The target is the bacterial acyl carrier protein AcpP.

Target sequence: MSDTAERVKKIVIEHLGVDADKVTEQASFIDDLGADSLDTVELVMAFEEEFGVEIPDDAAETILTVGDAVKYIDKASA

Starting antibody, VH and VL, each numbered sequentially along the chain shown: VH: EVQLVESGGNLVQPGGSLRLSCEVSGFTLSDHDMSWVRQAPGQGLEWLSIIDSWGFTYYAESVKDRFTISRPDSKNTLYLQMNSLRAEDTGTYFCARIVYKGGSGMDVWGQGTTVTVSS VL: DIQMTQSPSSLSASVGDRVTITCQASQDIFKWLNWYQQKPGKAPKLLIYGATNLETGVSSKFSGSGSGTHFTLTISSLQPEDIATYYCQQDLNNVMSFGGGTKVEIK

Co-folded model of the target and the binder:
């Protein structure tokens, strides 16, 4: 698991209050981790702050799983 | 030196199967996203598939459910399994490494392996 | 899918000319666009990533600009070694796509 992945996982656990075991690459924020629409907005903002990246609303719509978030962040933050 | 070498291209009949290999050297395969791209004779580039460093896979709609990208951890080799081949799958198949650096791009390419699907 | 439209599909120019190639995306892709050069019989070579960033080892005669849906690649002074087909490629998300290519020739 990459450094980006570890940091994303920590944010997801803190913001959603879920068990670490549930935060896998394939885990859907909504379907698997119980995020609602406010949670997803807050997660995106937390990712932007942590990594110093911008995630426009249209790009955020493509971020459905933990793995999707890590990939976008790696692309944007390089 | 970073290198990618594709192999496994061959002549095959429609409905047949092939497995392409991409052997890598000069870097750790599992640390990078990897892609397959093809080019029909005299035509442009067509993106086919990506596998990320976590093992997530994504496919172009044209090859979804017929092609499978894989990267067994015990080998320094990327694979593309191609099933139910059609004449339009004829072309040169490249593997490429993806790098992230304020964007992303396919920074290293192999020289390609040729697949011909013909009766 | 995000469709990438390149223009022109081919062009012919003189040595020393400034050449501009355009690429238009079917939706906003922000700056997530790459440019590649492919010489006959060879694999593509990355020129520009993130719309404007020059890849290491690529001549500064190449430059990229644009964002959103409209992008350009410029060759400041065309030379015989620049005869190639040029492709744009979007990487907004994990489903990528290439433009149709622009074949550049010398008169």
């Amino acid at each position: 698991m990459s450094d980006t992945a570890e940091r994303v996982k920590k944010i997801v656990i803190e913001h959603l209050g879920v068990d670490a075991d549930k935060v896998t690459e394939q885990a859907s924020f909504i379907d698997d981790l119980g995020a609602d629409s406010l949670d997803t907005v807050e997660l995106v903002m937390a990712f932007e702050e942590e990594f110093g990246v911008e995630i426009p609303d249209d790009a955020a719509e493509t971020i459905l799983t933990v793995g999707d978030a890590v990939k976008y962040i790696d692309k944007a933050s390089a | 030196e970073v290198q990618l070498v594709e192999s496994g291209g061959n002549l095959v009949q429609p409905g047949g199967s092939l497995r392409l290999s991409c052997e890598v050297s000069g870097f750790t395969l599992s640390d990078h996203d990897m892609s397959w791209v093809r080019q029909a004779p005299g035509q442009g580039l067509e993106w086919l598939s990506i596998i990320d460093s976590w093992g997530f896979t994504y496919y172009a709609e044209s090859v979804k459910d017929r092609f499978t990208i894989s990267r067994p951890d015990s080998k320094n080799t990327l694979y593309l399994q191609m099933n139910s081949l059609r004449a339009e799958d004829t072309g040169t198949y490249f593997c490429a490494r993806i790098v992230y650096k304020g964007g992303s791009g396919m920074d290293v390419w192999g020289q390609g392996t040729t697949v011909t699907v013909s009766s | 899918d995000i469709q990438m439209t390149q223009s022109p599909s081919s062009l012919s120019a003189s040595v020393g000319d400034r050449v501009t190639i355009t690429c238009q995306a079917s939706q906003d892709i922000f700056k997530w666009l790459n440019w590649y050069q492919q010489k006959p019989g060879k694999a593509p070579k990355l020129l520009i990533y993130g719309a404007t960033n020059l890849e290491t080892g690529v001549s500064s005669k190449f430059s990229g600009s644009g964002s959103g849906t409209h992008f350009t690649l410029t060759i400041s002074s065309l030379q015989p070694e620049d005869i190639a087909t040029y492709y744009c490629q979007q990487d907004l998300n994990n489903v990528m796509s290439f433009g149709g290519g622009t074949k550049v020739e010398i008169k």

Every structure and every outcome below is computed, not measured: complexes are modelled, and binding effects are judged from those models.

## Round 1: VL Phe30

Does the first light-chain loop need an aromatic ring? The change is VL phenylalanine 30 to isoleucine, in CDR-L1. In the starting design, the ring packs against target Asp58 and Ala59.

Predicted affinity is essentially unchanged, so the starting design remains the current lead. Ile30 only grazes target Ala59, and VL Asn94 loses its packing on target Lys71. A smaller greasy side chain seems tolerable here, even with thinner contacts.

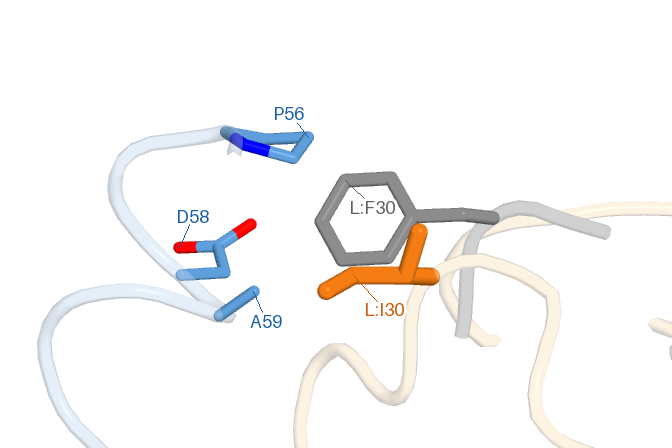
VL phenylalanine 30 (gray) to isoleucine (orange), with target Pro56, Asp58 and Ala59 in blue. Throughout, dashed lines are the polar contacts of just the one model drawn; the description keeps to bonds found in a majority of the models.

## Round 2: VL Asn93

What happens if a CDR-L3 side chain gets smaller? VL asparagine 93, which makes only slight contact with target Lys75, changes to serine.

The variant is expected to be a far stronger binder and becomes the current lead. Ser93 now packs on target Thr62. Nearby, VL Leu92 gains target Asp58, VH Trp54 trades Ala5 for Gly67, and VL Phe30 trades Asp58 for Glu54. The likely reason is size: a short side chain lets this loop sit close to the target.

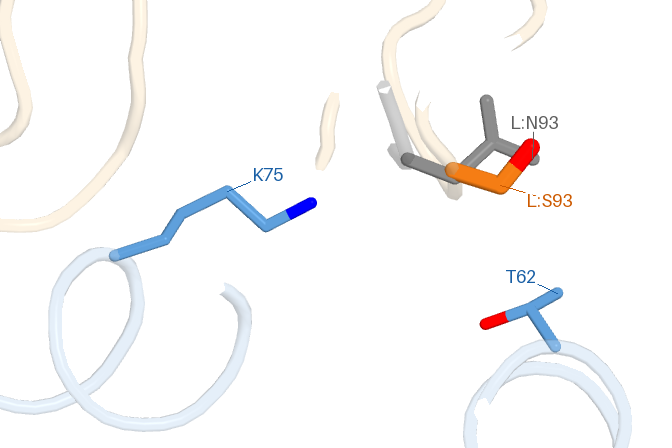
VL asparagine 93 to serine, near target Thr62 and Lys75.

## Round 3: VH Phe56 and VL Leu92

Can two greasy contacts take on polar character? VH phenylalanine 56 to tyrosine, in CDR-H2, is paired with VL leucine 92 to lysine, in CDR-L3. Phe56 packs on target Glu25 and Gln26. Leu92 packs on Asp58, Ala59 and Thr62, while its backbone hydrogen-bonds to Lys75.

The pair is far inferior by the score, and the current lead stays. The model no longer places the complex reliably, so there are no new contacts to interpret. Nor can the predicted loss be assigned to either change alone.

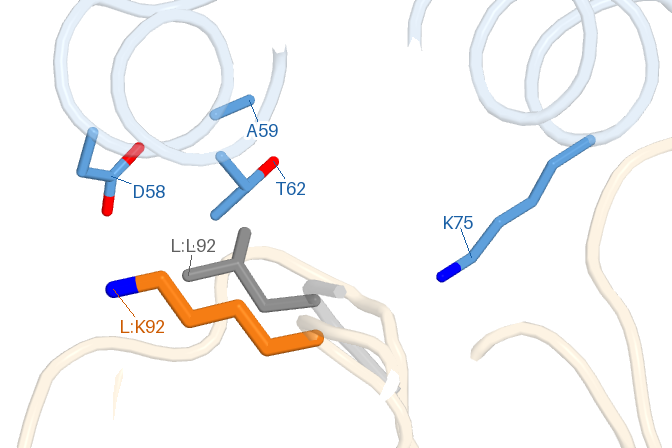
VL leucine 92 to lysine, with target Asp58, Ala59, Thr62 and Lys75.

## Round 4: VH Asp52 to valine

How much does an acidic residue in CDR-H2 matter? VH aspartate 52 to valine replaces a side chain that packs on target Lys71 and forms a salt bridge with it.

This change is expected to reduce affinity sharply, leaving the current lead in place. The whole pose shifts. Val52 has only a faint contact with target Glu25, and the neighboring salt bridge from VH Asp33 to Lys71 disappears too. VH Trp54 reaches Met1 and Ala5, and VH Tyr58 hydrogen-bonds to Glu25. Losing both acidic partners of Lys71 probably outweighs those gains.

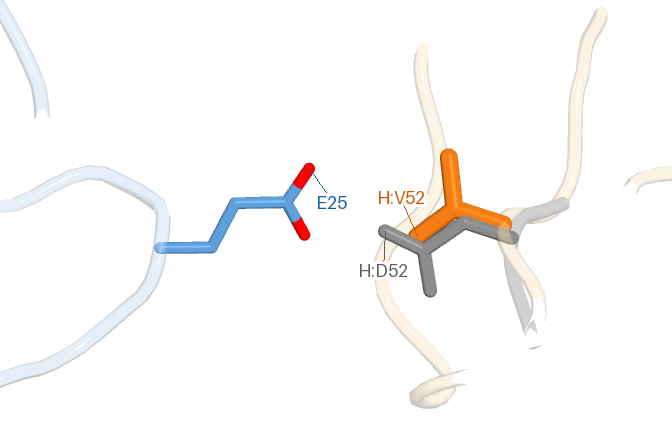
VH aspartate 52 to valine, near target Glu25.

## Round 5: VH Gly103 to alanine

Is there room for one extra methyl group in CDR-H3? VH glycine 103 to alanine tests a residue whose backbone hydrogen-bonds with the backbone of target Lys75.

The variant substantially underperforms in silico, so the current lead is kept. The backbone bond is gone, leaving only a light touch on Lys75. VH Asp52 also loses its salt bridge with Lys71, and VH Tyr100 its packing on Lys75. Even a small side chain may be too much at this close approach.

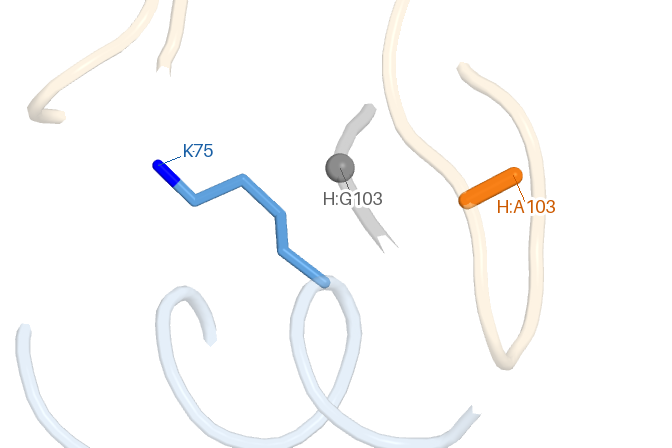
VH glycine 103 to alanine, beside target Lys75.

## Round 6: VH Asp52 to alanine

Would a smaller neutral residue suit position 52? Here VH aspartate 52 goes to alanine, again replacing the side chain that packs on and salt-bridges target Lys71.

Predicted affinity is much lower, and the current lead does not change. The pose moves again, Ala52 merely brushes target Glu25, and VH Asp33 loses its salt bridge with Lys71. VL Trp32 also drops a hydrogen bond to Tyr72. New packing by VH Trp54 on Ala5, VH Tyr100 on Asp74 and VL Phe30 on Asp58 does not rescue the score. As with valine, the missing negative charges near Lys71 are a plausible cause.

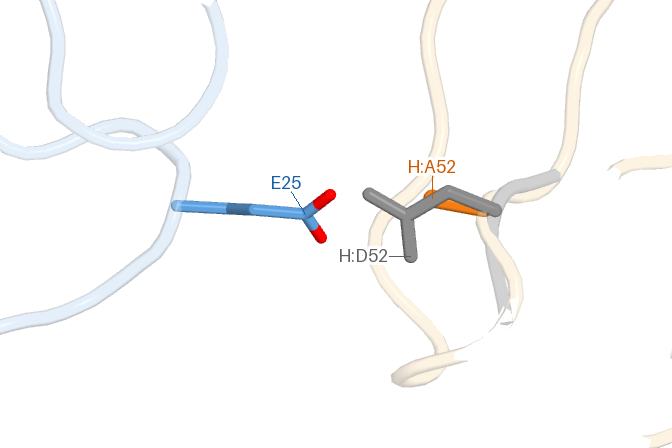
VH aspartate 52 to alanine, near target Glu25.

## Round 7: VH Lys101 and VL Phe30

Can a barely used lysine go while position 30 is revisited? VH lysine 101 to serine, in CDR-H3, joins VL phenylalanine 30 to isoleucine. Lys101 hardly meets target Ala78; Phe30 now packs on Glu54 and Pro56.

The score barely moves, and the current lead carries on. Ser101 sits loosely near target Asp74, while Ile30 packs on Pro56 and Ala59. The backbone of VH Trp54 gains a hydrogen bond to Gln26, but VH Phe56 loses Glu25 and VL Leu92 loses Asp58. These modest gains and losses may simply offset each other.

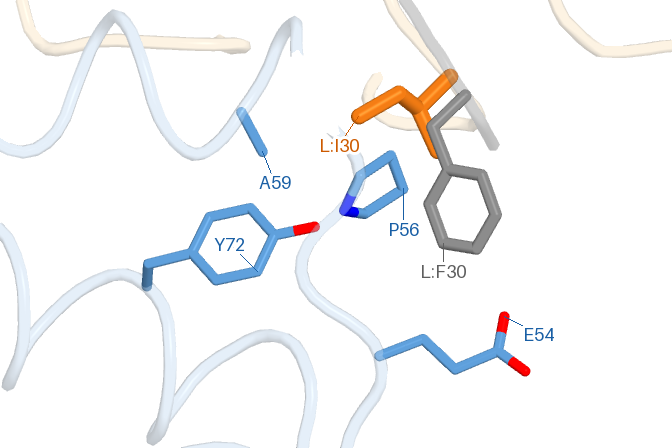
VL phenylalanine 30 to isoleucine, with target Glu54, Pro56, Ala59 and Tyr72.

## Round 8: VH Tyr100

Does CDR-H3 depend on its tyrosine? VH tyrosine 100 to asparagine removes an aromatic side chain that packs on target Lys71 and Lys75.

The two designs are predicted to bind about equally well, so the current lead holds. Asn100 has only weak contacts with Lys71, Asp74 and Lys75. The Gly103 backbone bond, VH Ser104 packing on Lys75, and VL Asn94's hydrogen bond to Lys71 all vanish. Those losses would suggest a weaker binder; the contacts do not explain why the score holds.

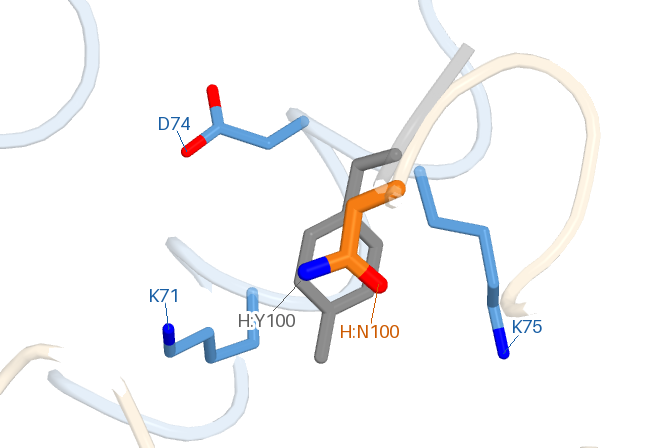
VH tyrosine 100 to asparagine, with target Lys71, Asp74 and Lys75.

## Round 9: VH Ser104

Is a hydroxyl useful near the end of CDR-H3? VH serine 104, which packs on target Lys75, changes to alanine.

The alanine variant outperforms its parent in silico and becomes the current lead. Yet Ala104 touches Lys75 only lightly, and the Gly103 backbone bond to Lys75 is absent. The listed contacts therefore do not account for the gain, and they show that losing this backbone bond need not lower the score.

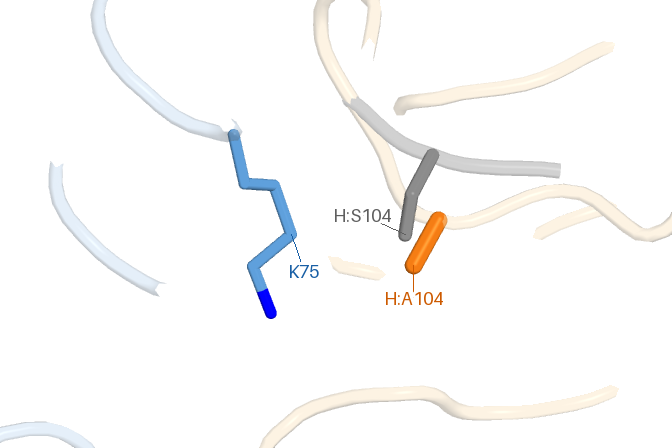
VH serine 104 to alanine, beside target Lys75.

## Round 10: VH Trp54 and VL Ser93

Could hydrogen bonds replace close packing? VH tryptophan 54 to glutamine, in CDR-H2, comes with VL serine 93 to histidine. Trp54 packs on target Glu25, Gly67, Val70 and Lys71; Ser93 packs on Thr62.

Together they are expected to give a weaker binder, and the current lead survives. Gln54's side chain hydrogen-bonds to the backbone of target Met1 and Ser2, and His93 bonds to Asp68. However, VH Asp52 loses its salt bridge with Lys71 and sits near Glu25, a like charge. The new polar contacts probably do not repay what is lost, though the two changes cannot be separated.

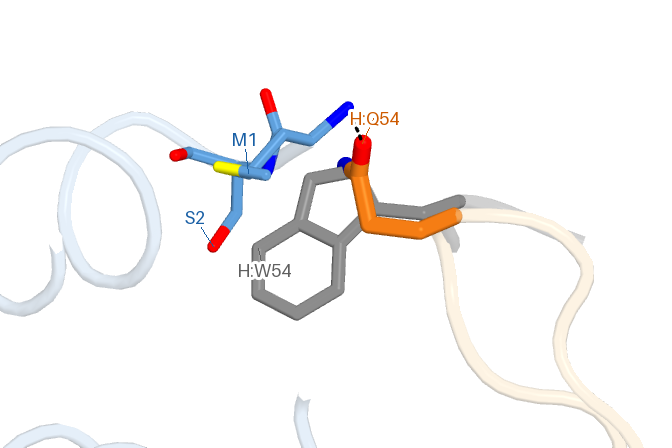
VH tryptophan 54 to glutamine, near target Met1 and Ser2.

## Round 11: VL Leu92 to arginine

Would a positive charge work beside target Asp58? VL leucine 92 to arginine replaces a greasy side chain packed on Asp58, Ala59 and Thr62.

Predicted affinity falls steeply; the current lead is retained. No dependable placement emerges, so any contact by Arg92 remains unknown. Arginine is longer and charged, which likely suits this packed spot less than leucine, despite the acidic neighbor.

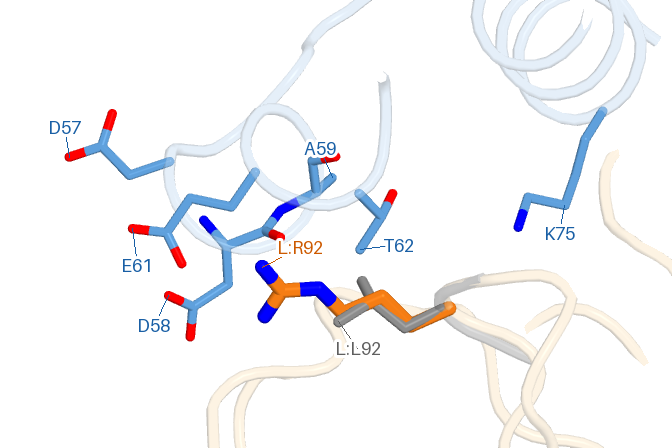
VL leucine 92 to arginine, with target Asp57, Asp58, Ala59, Glu61, Thr62 and Lys75.

## Round 12: VH Asp52 and VL Phe30

Does position 52 behave the same way in a changed background? VH aspartate 52 to valine is combined with VL phenylalanine 30 to isoleucine. Asp52 again packs on and salt-bridges target Lys71; Phe30 packs on Glu54 and Pro56.

This pair is superior by the score and becomes the current lead. Val52 only skims Lys71, but Ile30 packs on Pro56 and Ala59. VH Trp54 gains packing on Gln26 and Asp68, plus a backbone hydrogen bond to Gln26. Unlike the earlier position 52 variants, this one is not seen to lose the Asp33 salt bridge, which may be why valine is tolerated. The pair shares the credit.

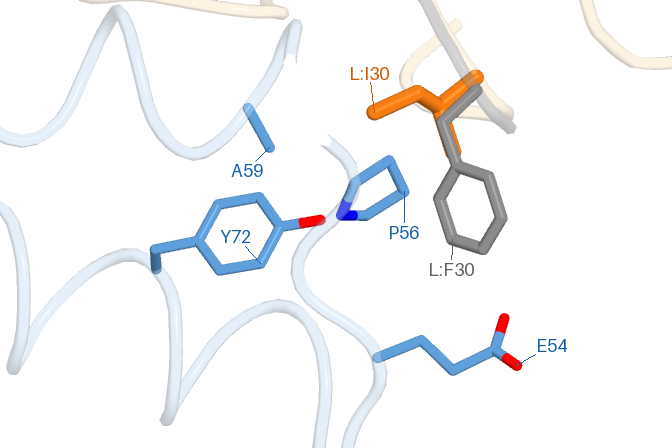
VL phenylalanine 30 to isoleucine, with target Glu54, Pro56, Ala59 and Tyr72.

## Round 13: VL Ile30 to leucine

Are two greasy residues of equal size interchangeable? VL isoleucine 30, packed on target Pro56 and Ala59, changes to leucine.

The leucine variant is expected to be a much weaker binder, so the current lead stands. Leu30 keeps Pro56 but loses Ala59. Since size and greasiness match, the different branching is the likely culprit.

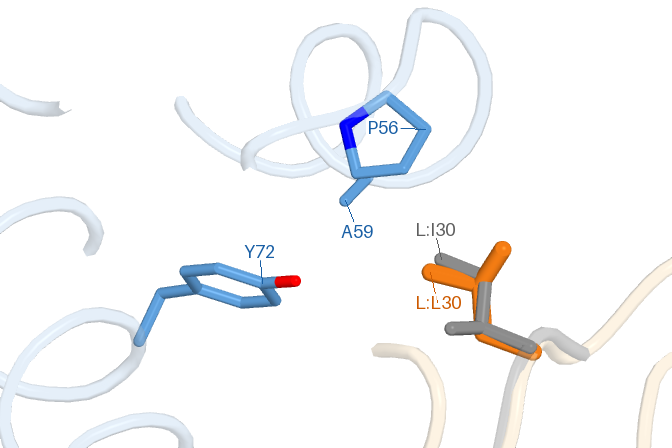
VL isoleucine 30 to leucine, with target Pro56, Ala59 and Tyr72.

## Round 14: VH Ala104

Can a longer polar side chain make more of target Lys75? VH alanine 104, now packed on that lysine, changes to glutamine.

By the score the result is far inferior, and the current lead remains. Gln104 still packs on Lys75, and VH Phe56 gains Thr65. But VL Ile30 loses Ala59, and VL Trp32 loses its hydrogen bond to Tyr72. The added bulk probably disturbs the fit beyond position 104.

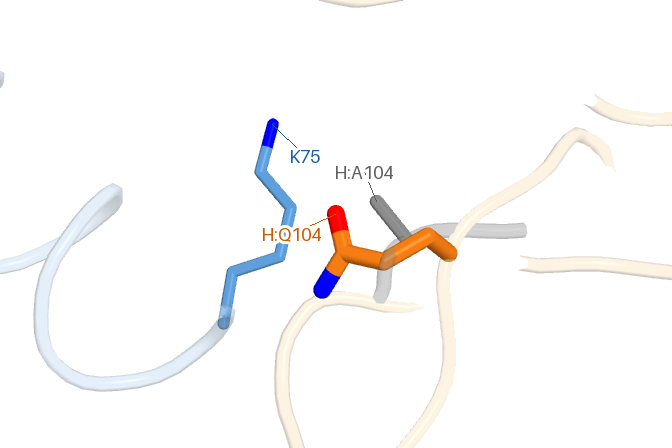
VH alanine 104 to glutamine, beside target Lys75.

## Round 15: VH Trp54 to arginine

Can a large charged residue stand in for a large aromatic one? VH tryptophan 54 to arginine replaces a side chain packed on target Glu25, Gln26, Gly67, Asp68 and Lys71, whose backbone also bonds to Gln26.

Predicted affinity drops heavily, and the current lead is unchanged. The modelled complex is too uncertain to show what Arg54 touches. Arginine lacks tryptophan's broad aromatic surface, a likely handicap even with acidic residues nearby.

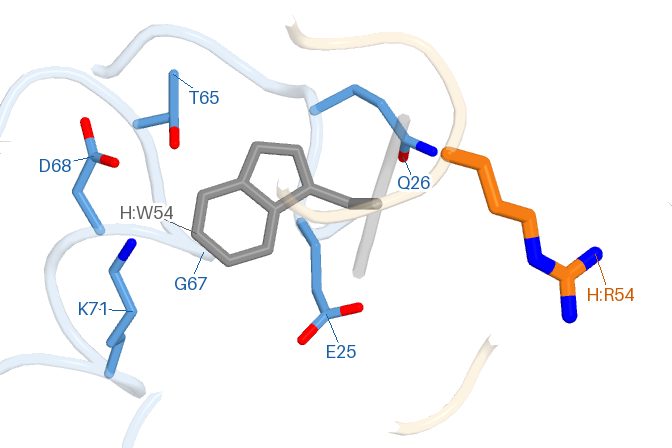
VH tryptophan 54 to arginine, with target Glu25, Gln26, Thr65, Gly67, Asp68 and Lys71.

## Round 16: VH Gly103 and VL Ile30

How do bulkier or more flexible greasy residues fare? VH glycine 103 to leucine is paired with VL isoleucine 30 to methionine. Gly103 shares a backbone hydrogen bond with target Lys75; Ile30 packs on Pro56 and Ala59.

The double variant falls far behind in silico, and the current lead persists. Neither new residue can be placed with confidence. Leucine's bulk at 103 is a reasonable suspect, but methionine's share is unknown.

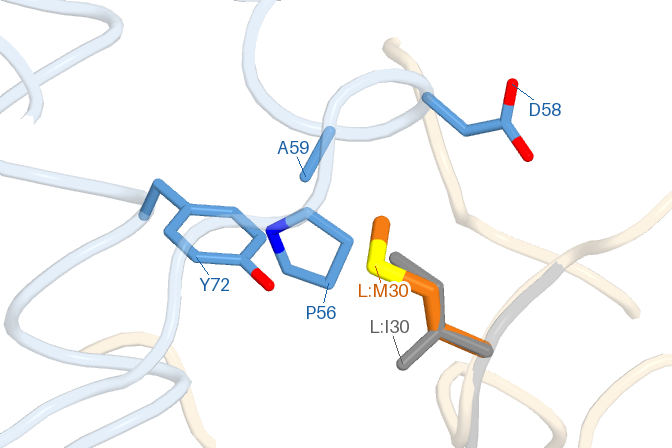
VL isoleucine 30 to methionine, with target Pro56, Asp58, Ala59 and Tyr72.

## Round 17: VL Leu92 and VL Ser93

Is there space for larger neighbors in CDR-L3? VL leucine 92 to tyrosine and VL serine 93 to threonine alter two residues that both pack on target Thr62.

The pair is predicted to weaken binding greatly, so the current lead stays put. Their contacts cannot be read from the uncertain model. Both changes add bulk, which may be the problem, but the round does not show which one matters more.

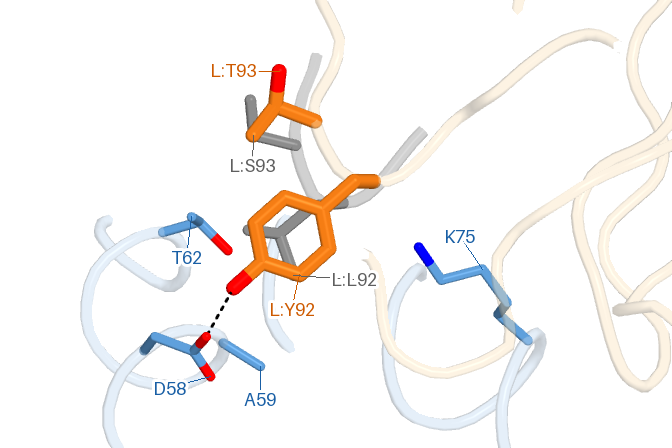
VL leucine 92 to tyrosine and VL serine 93 to threonine, with target Asp58, Ala59, Thr62 and Lys75.

## Round 18: VH Lys101 and VL Met96

Can residues without steady target contacts still affect the score? VH lysine 101 to serine, in CDR-H3, joins VL methionine 96 to isoleucine, in CDR-L3.

The combination is expected to enhance affinity and becomes the current lead. Neither replacement gains a steady contact, but VH Tyr100 now hydrogen-bonds to target Lys71. An indirect effect on the loops is possible; the contacts do not establish it or divide the credit.

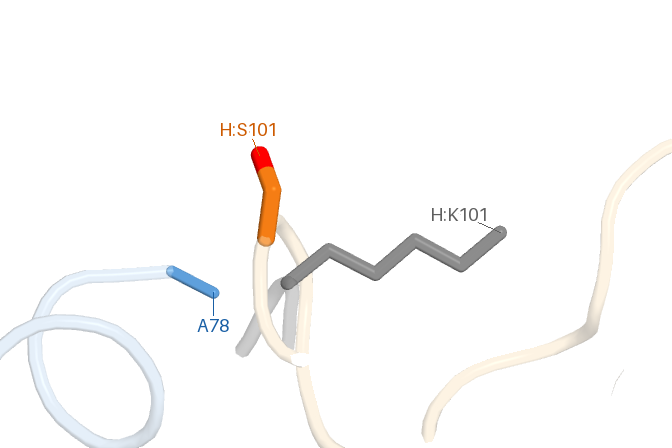
VH lysine 101 to serine, near target Ala78.

## The final design

The last lead is the best overall, and is predicted to be far stronger than the start. It carries VH valine 52, serine 101 and alanine 104, and VL isoleucine 30, serine 93 and isoleucine 96.

Final antibody, VH and VL: VH: EVQLVESGGNLVQPGGSLRLSCEVSGFTLSDHDMSWVRQAPGQGLEWLSIIVSWGFTYYAESVKDRFTISRPDSKNTLYLQMNSLRAEDTGTYFCARIVYSGGAGMDVWGQGTTVTVSS VL: DIQMTQSPSSLSASVGDRVTITCQASQDIIKWLNWYQQKPGKAPKLLIYGATNLETGVSSKFSGSGSGTHFTLTISSLQPEDIATYYCQQDLSNVISFGGGTKVEIK

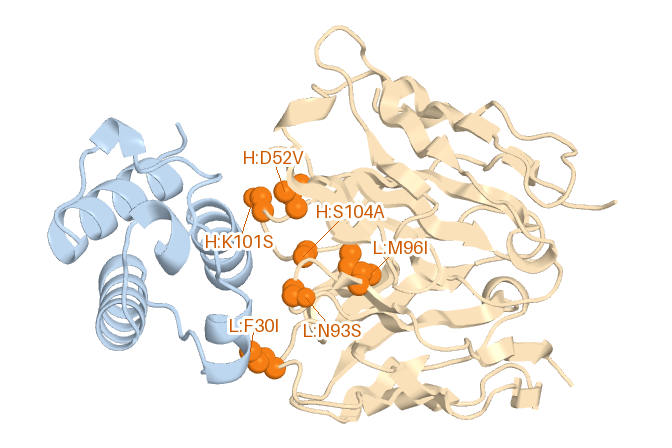
The complete complex, with target in pale blue, binder in pale orange and side chains that differ from the start as orange spheres.

## What this target wants from a binder

The predictions favor a broad aromatic residue at VH 54, packed across target Glu25, Gln26, Gly67, Asp68 and Lys71. Arginine there scores far worse, and glutamine also loses, though alongside another change. At VL 92, keep leucine: arginine fails alone, while lysine and tyrosine fail in pairs. Next to it, small serine at VL 93 suits target Thr62; larger replacements were tried only in company.

At VL 30, isoleucine fits Pro56 and Ala59. Phenylalanine was comparable in earlier backgrounds, but leucine is much worse. In CDR-H3, keep glycine at VH 103 and a small residue at VH 104, where alanine is favored over serine and glutamine is poor.

Target Lys71 appears to want a negative partner. VH Asp33 fills that role in the final design, while VH 52 depends on context: losing its aspartate was costly early, yet valine was accepted later with isoleucine at VL 30. VH Tyr100 also meets Lys71, although asparagine scored about the same in an earlier background.

Above all, the predictions advise against adding bulk or charge where the loops pack closely, and against counting contacts as proof of better binding.